Target, a peptidylprolyl isomerase: MTVPELEGLQIEVTGEGSGPETKRGDTIKVHYKGTLTNGKKFDSSYDRNEPLGFTVGSGQVIKGWDEGLLGMKVGEKRKLTIQPHLAYGNRAVGGVIPANSTLIFETELVKIN

Starting design, a 70-residue minibinder: QEKYSKNNFVTLAFMNIASGKMGVESDDEEEIVEAFKKFLKKQVKKGYVDKKKEEEYVEHFKKFIKKFLQ

This is the structural model for those sequences.
């Protein structure tokens, strides 16, 4: 199932969830694995055995997350493909994420507080 | 007292620094760590992080960013 997309953000629902949907201003906890388009992993919350908590829609995370994790139900999984202007743009992130990288995140909504 | 765990805090801080939201324009470790320290001081003033834990958070942040600054 495909949810509505913002330009430069592709959202694919890869697992179903249940219950209320996330809204802007919700505090949520998300597990994720981030990869480049060549498959190289650059970060994962699973490696820390701890989901990342933040207030969605508030600018605490990259724009692709603030938009791509709205309308999500607990247990739902989404694959987000995020073009650079909704991620880190023309900024390299160390030696791991080159400038102008498209990022792929496999996400799972763990909790809405 | 603390809204997020130490891992959570450093992860969010790094995402903001890497996206340019804290005025850092380079991959220089010293510049990145200084931006984190300024952000951390603000959170301590707001009561979100205990002042006594300031150095602990800085050391944890340095360990966290090593995988990105190889």
């Amino acid at each position: 199932m495909t949810v509505p997309e913002l330009e430069g953000l592709q959202i694919e629902v890869t697992g179903e969830g249940s219950g209320p949907e996330t809204k802007r201003g919700d505090t949520i906890k998300v597990h994720y694995k981030g990869t480049l388009t060549n498959g190289k992993k650059f970060d994962s919350s699973y490696d820390r055995n701890e989901p990342l908590g933040f207030t969605v829609g508030s600018g605490q995370v990259i724009k692709g997350w603030d938009e791509g994790l709205l309308g999500m139900k607990v247990g739902e999984k989404r694959k987000l493909t995020i073009q650079p202007h909704l991620a880190y743009g023309n900024r390299a992130v160390g030696g791991v994420i080159p400038a102008n990288s498209t990022l792929i995140f496999e996400t799972e909504l763990v909790k809405i507080n | 007292q603390e809204k997020y765990s130490k891992n959570n805090f450093v992860t969010l801080a790094f995402m903001n620094i890497a996206s340019g939201k804290m005025g850092v324009e380079s991959d220089d470790e010293e510049e990145i760590v200084e931006a984190f320290k300024k952000f951390l001081k603000k959170q301590v003033k707001k009561g979100y992080v205990d002042k006594k834990k300031e150095e602990e958070y800085v050391e944890h942040f340095k360990k966290f960013i090593k995988k990105f600054l190889q």

The site on the target spans strand residues, including F42, D43 and L52 to T55, along with helical R48 and loop residues E50, G59 to I62, Y88 and R91 to V96. The binder lays helix 1 across target L52, F54, Y88 and V93. The loop after that helix meets target R91 and G94, while helix 3 reaches target D43 and G95.

All structures and binding outcomes here are computational estimates, and none has been measured. Each mutant is built on the best design so far, called the template, and compared with it. Mutations always refer to the binder.

## Y4H/D27S

The predicted effect of Y4H/D27S on binding is neutral. Both loop positions lose contact: Y4 rests on target G53 and F54, whereas H4 only grazes G53, and S27 lacks the hydrogen bond from D27 to the target G94 backbone. A new hydrogen bond between the binder's I17 backbone and target R91 may compensate. The starting design remains the template.

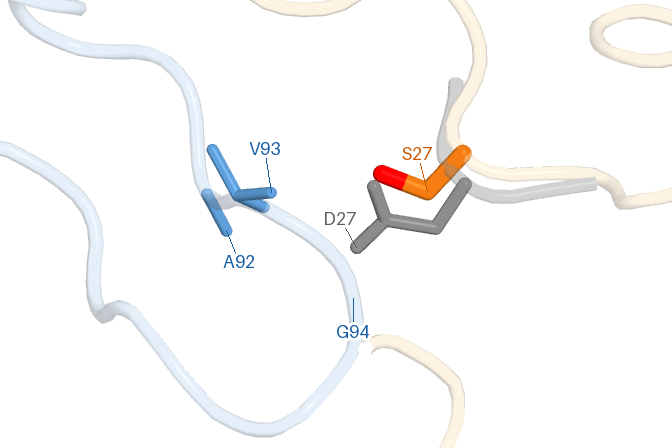
D27S beside target A92, V93 and G94, with the old side chain in gray, the new one in orange and target residues in blue. The close-ups each come from a single predicted structure, whose polar contacts are dashed; the description keeps to bonds found in a majority of the models.

## N7S/V24T

N7S/V24T, when compared with the template, produces looser predicted binding. In helix 1, N7 lies against target R48 and hydrogen-bonds to target E50, and the shorter serine hardly reaches either. In the following loop, T24 loses the backbone hydrogen bond that V24 makes with target R91. Either loss could be responsible, and neither mutation is kept.

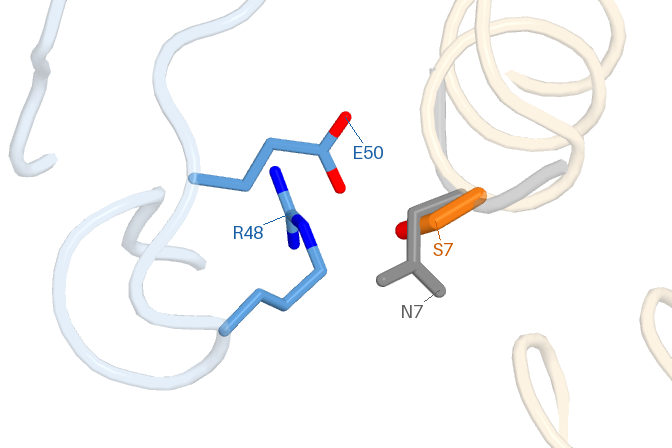
N7S with target R48 and E50.

## K67R

K67R is predicted to preserve the template's affinity for the target. Lysine and arginine at this helix 3 position both form a salt bridge with target D43, and both sit near the like charge of target R48, which probably explains the even result. Binder F68 adds packing against target V96 without evident benefit. The template keeps K67.

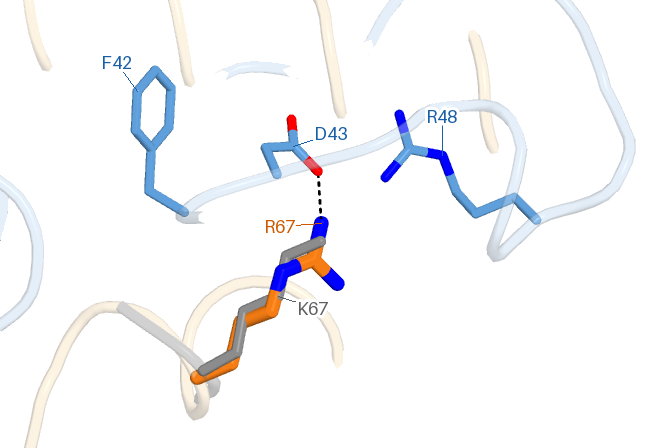
K67R with target F42, D43 and R48.

## V24Q/F68Y

Flag on V24Q/F68Y: a predicted loss of affinity. Q24 gives up the loop's backbone hydrogen bond to target R91. In helix 3, F68 packs against target D43 and V93 and pairs backbone to backbone with target G95, while Y68 only skims that surface. Binder N7 also loses its hydrogen bond to target E50. The cost cannot be divided between the mutations, and both are dropped.

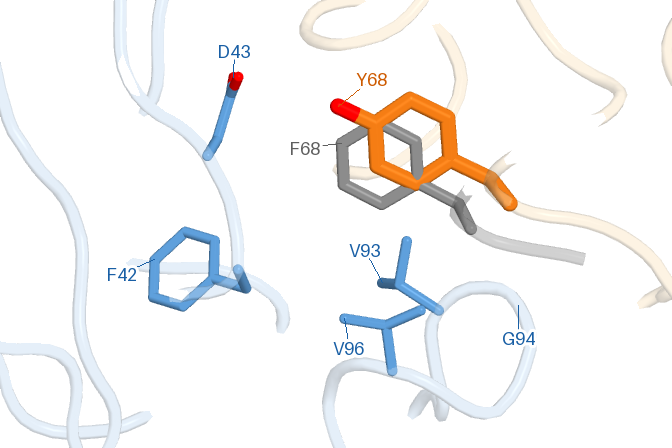
F68Y among target F42, D43, V93, G94 and V96.

## D27N

The effect of D27N on modelled binding is favorable. In the loop, D27 rests on target G94 and hydrogen-bonds to its backbone. N27 does the same and also bonds to the backbone of target A92, while binder F68 gains contact with target V96. Asparagine is about the size of aspartate but can donate hydrogen bonds as well as accept them, which plausibly suits this stretch of exposed backbone. D27N enters the template.

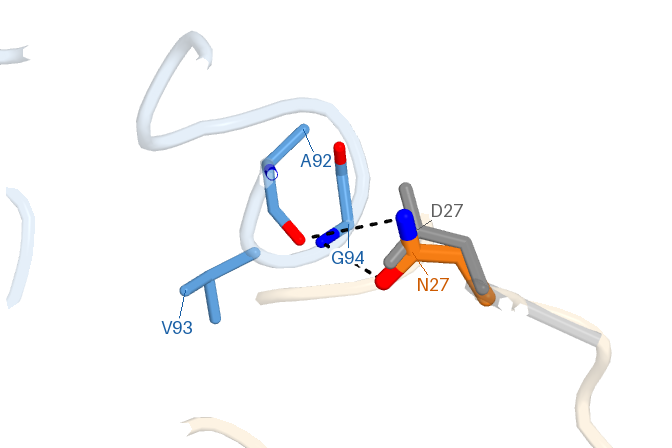
D27N beside target A92, V93 and G94.

## F64W

Relative to the template, F64W produces looser computed binding. F64, in helix 3, packs against target R48, but tryptophan makes only glancing contact there. The larger ring may be unable to settle in the same position. The template retains F64.

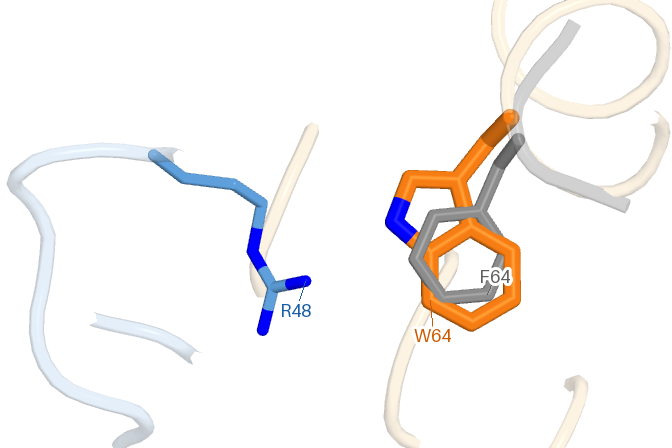
F64W next to target R48.

## N27D/Q43K

N27D/Q43K is predicted to reduce affinity for the target. Back as aspartate, position 27 loses its hydrogen bonds to the backbone of target A92 and G94. Binder N16 lets go of target Q60 and binder F68 of target V96, although binder M15 gains target V61. Binder position 43, in helix 2, has no lasting target contact as either residue, so N27D is the likelier cause, though it is not isolated here. Neither mutation is kept.

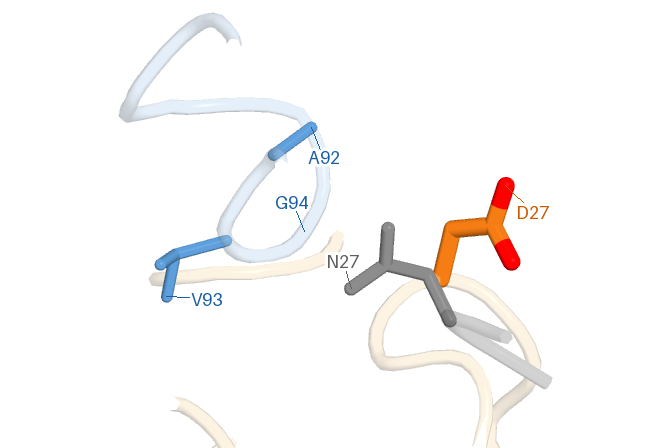
N27D beside target A92, V93 and G94.

## T11M

Flag on T11M: affinity is expected to fall. Threonine and methionine at this helix 1 position both lie against target L52. The visible difference is a turn along the helix, where binder M15 moves from target L52 to V61. The longer side chain may crowd its neighbor, but the contacts give no firm explanation. T11 stays.

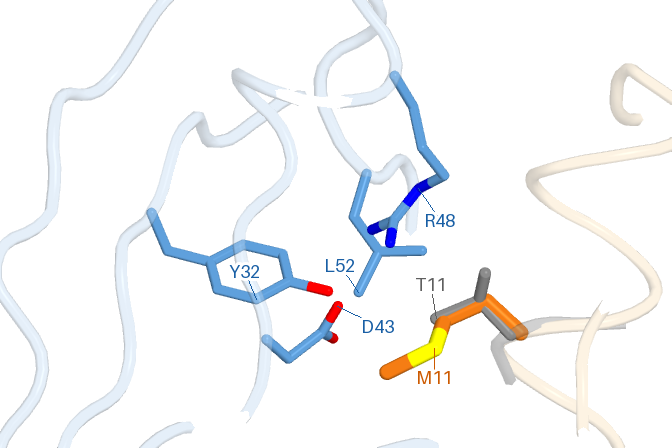
T11M with target Y32, D43, R48 and L52.

## S5E/M15Q

The predicted effect of S5E/M15Q on binding is strongly detrimental. S5, in the N-terminal loop, hydrogen-bonds to target E50, whereas E5 makes no stable contact, perhaps because the acids repel. In helix 1, M15 packs against target L52, while Q15 only brushes target L52, Q60, V61, I62 and Y88. A polar amide probably suits this largely hydrophobic patch poorly. Binder Y4 picks up contacts with target K29, E50 and P51, and binder F68 loses target V96. Either mutation could dominate, and both are discarded.

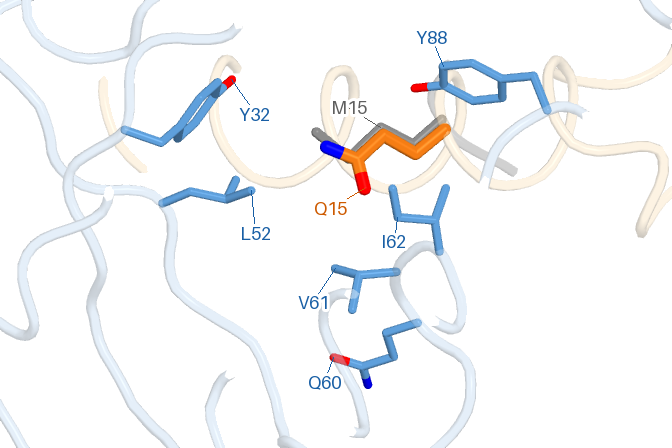
M15Q among target Y32, L52, Q60, V61, I62 and Y88.

## K21R/N27S

K21R/N27S gives looser modelled binding than the template. In the loop, R21 keeps the lysine's hydrogen bond to the target G59 backbone and also reaches that of target V61. S27 holds on to target A92 but loses the bond and packing at target G94. Binder M15 gains target V61, and binder F68 trades target V96 for V93. The loss at position 27 may outweigh the gains, and the template is unchanged.

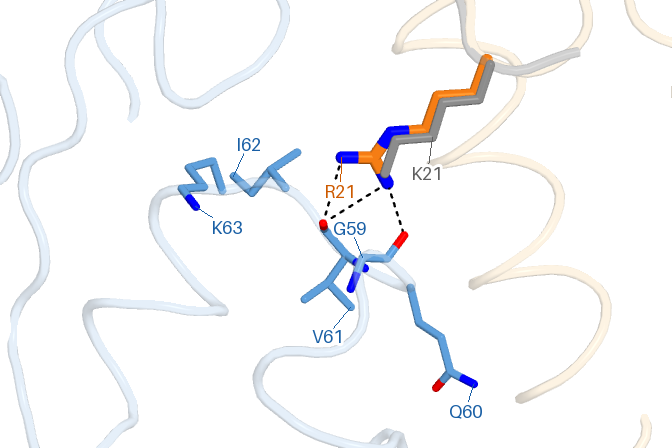
K21R with target G59, Q60, V61, I62 and K63.

## E25W/N27T

Compared with the template, E25W/N27T is predicted to reduce affinity sharply. W25 can lie against target R91 but cannot replace the salt bridge that E25 makes with it. T27 loses the asparagine's hold on target A92 and G94 altogether. Removing neighboring polar anchors from the same binder loop may explain the size of the drop. Neither mutation goes forward.

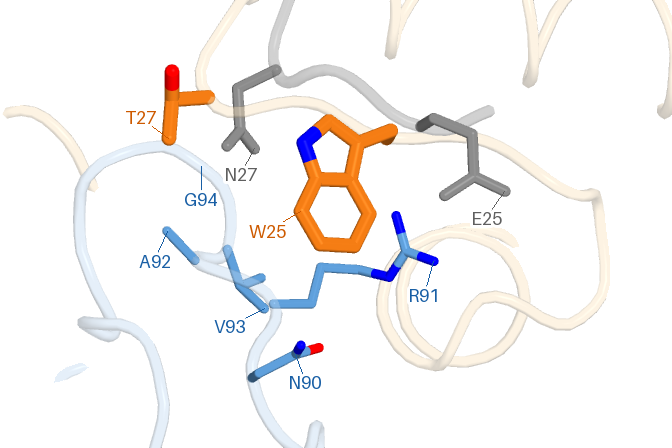
E25W and N27T with target N90, R91, A92, V93 and G94.

## N8D/N16Q

Flag on N8D/N16Q: a predicted gain in affinity. Both positions are in helix 1. D8 keeps the asparagine's packing on target L52 and G53 and its hydrogen bond to the G53 backbone, but brings a like charge near target E50. Q16 packs against target Q60, where N16 bonds to the backbone.

These local changes do not obviously explain the gain. It may come from contacts that appear nearby: binder Y4 hydrogen-bonds to target T55, binder N7 rests on target E50, and binder L12 reaches target Q60. The mutations join the template together, with neither credited alone.

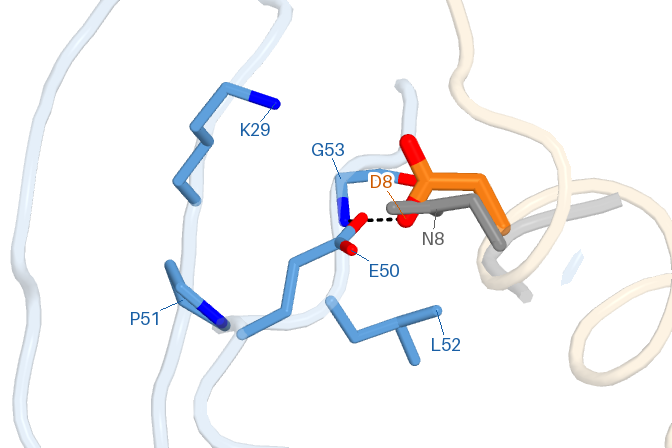
N8D with target K29, E50, P51, L52 and G53.

## A18L

The computed effect of A18L on binding is detrimental. Leucine at this helix 1 position still touches target Y88 and V93, but the backbone hydrogen bond to target R91 disappears. In the adjoining binder loop, E25 loses its salt bridge to target R91 and N27 loses target G94, although the S26 backbone picks up R91. The extra bulk seems to disturb how the binder and target loops meet. A18 stays.

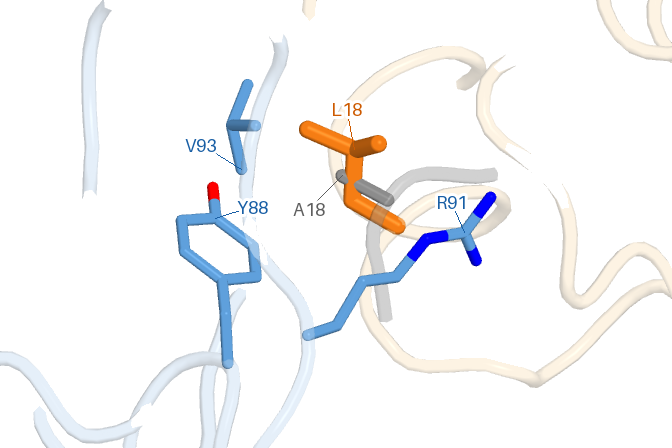
A18L with target Y88, R91 and V93.

## N27D

N27D, when compared with the template, produces looser predicted binding. Aspartate keeps the packing and hydrogen bond at target G94 but loses the bond to the target A92 backbone, while binder F68 gains contact with target V93. Made alone, this reversal supports the inference that the amide's ability to donate a hydrogen bond matters in this loop. The template keeps N27.

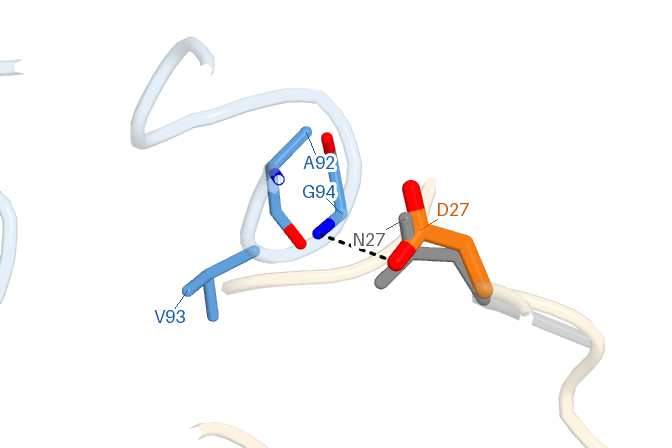
N27D with target A92, V93 and G94.

## E2P/F9Y

E2P/F9Y is predicted to enhance affinity for the target. In the N-terminal loop, E2 has no persistent target contact, whereas P2 sits against target T27. Binder Y4 also gains a hydrogen bond to the target T55 backbone and packing against target Q60. Position 9, in helix 1, makes no steady contact as either residue. Proline may help by restricting the loop's flexibility, though a contribution from F9Y cannot be excluded. Both enter the template.

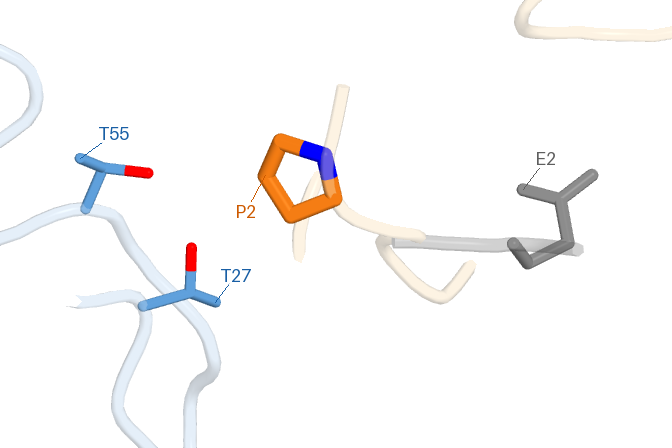
E2P near target T27 and T55, with the old binder laid onto the new pose.

## F64M/F68Y

Flag on F64M/F68Y: lower expected affinity. In helix 3, F64 by now touches target D43 and R48 only lightly, and M64 loses even that. Y68 keeps the backbone pairing with target G95, adds hydrogen bonds to target D43 and the F42 backbone, and packs against target V96 in place of F42. Binder Y4 loses its bond to the target T55 backbone. These mixed changes do not clearly explain the result, and neither mutation is kept.

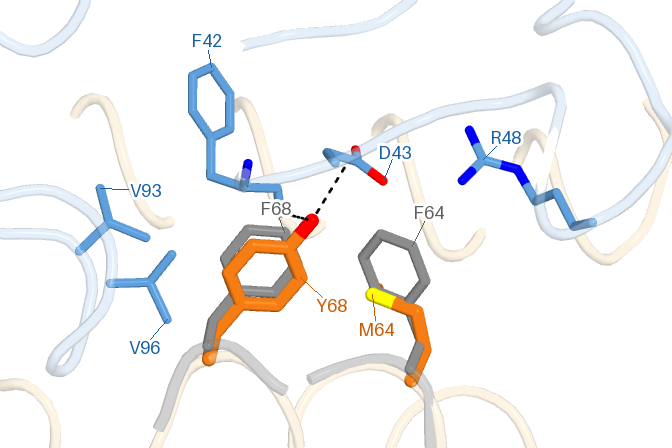
F68Y and F64M with target F42, D43, R48, V93 and V96.

## D8L/K21N

The predicted effect of D8L/K21N on binding is severely detrimental. The mutant cannot be placed reliably on the target, so its contacts are unknown. In the template, D8 in helix 1 hydrogen-bonds to the target G53 backbone, and K21 in the loop to that of target G59. A leucine side chain cannot make such a bond and asparagine may be too short, but both explanations are conjecture. The template stands.

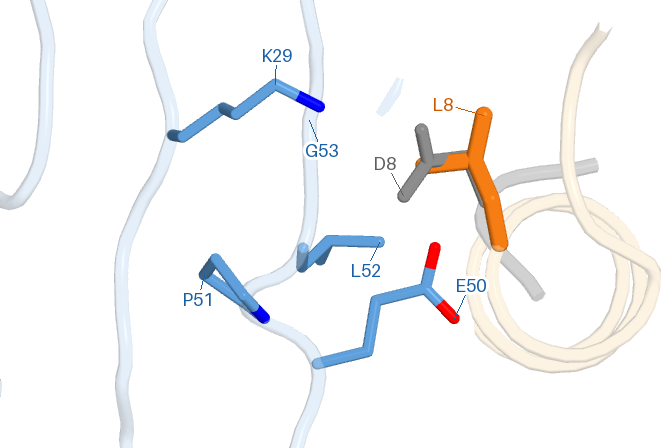
D8L with target K29, E50, P51, L52 and G53.

## L12V/A18S

L12V/A18S produces modelled binding about equivalent to the template's. In helix 1, the shorter V12 keeps target Q60 but no longer reaches target L52 or F54. S18 preserves the alanine's packing on target Y88 and V93 and its backbone bond to target R91. Binder Y4 loses target Q60, while binder M15 gains packing against target W65, which may offset the losses. Neither mutation is adopted.

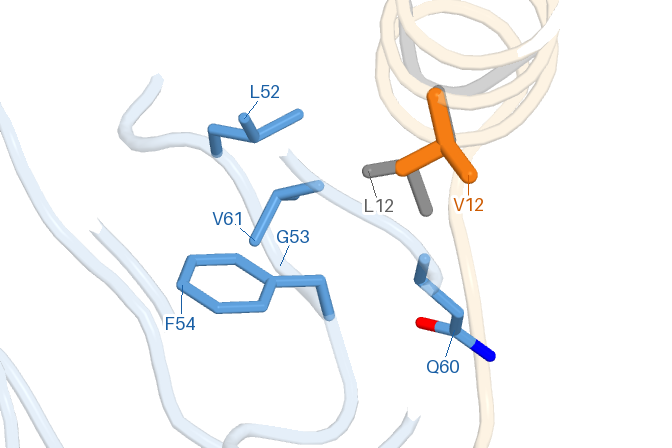
L12V with target L52, G53, F54, Q60 and V61.

## The resulting design

The best design overall carries E2P/N8D/F9Y/N16Q/D27N: QPKYSKNDYVTLAFMQIASGKMGVESNDEEEIVEAFKKFLKKQVKKGYVDKKKEEEYVEHFKKFIKKFLQ

It is predicted to bind far better than the starting design, and its interface is modelled with confidence.

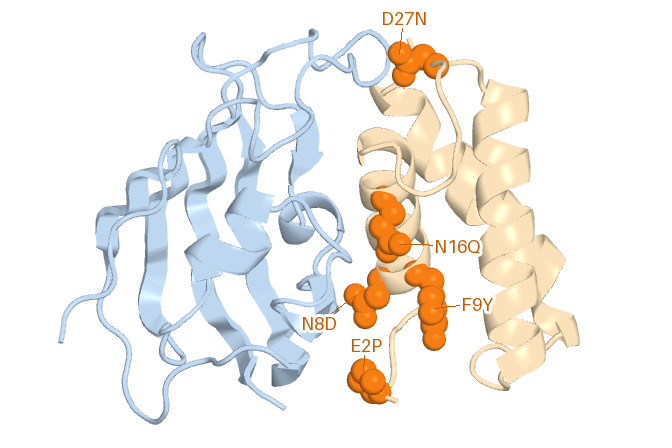
The whole final complex, with the target in pale blue, the binder in pale orange and the side chains that differ from the start as orange spheres.

## What this target wants

Along binder helix 1, the predictions favor a largely hydrophobic face, with T11, L12, F14, M15 and A18 covering target L52, F54, V61, Y88 and V93. Position 18 appears to need a small side chain: serine is tolerated alongside L12V, while leucine lowers predicted affinity. Methionine at 11 is also disfavored, and a polar residue at 15 is suspect, though it appears only in a double mutant.

Around that face, the predictions favor polar side chains that reach the target's backbone. The clearest case is binder N27 at target A92 and G94, where single mutations in both directions prefer asparagine to aspartate. Binder D8 and K21 bond to target G53 and G59, while the acid of binder E25 and the backbone of V24 hold target R91. Binder S5 and N7 supply hydrogen bonds to target E50. Double mutants that remove these contacts from the template fare worse, so the residues are best retained even though their separate shares are unknown.

Near the binder's N-terminus, the favored design has P2 against target T27 and Y4 engaging target T55 and Q60, an arrangement that arrives with the pairs N8D/N16Q and E2P/F9Y. In helix 3, the predictions accept either lysine or arginine at 67, opposite target D43, and favor phenylalanine at 64 and 68. They argue against tryptophan at 64 and, less directly, tyrosine at 68, whose extra hydrogen bonds in F64M/F68Y come with no gain in predicted affinity.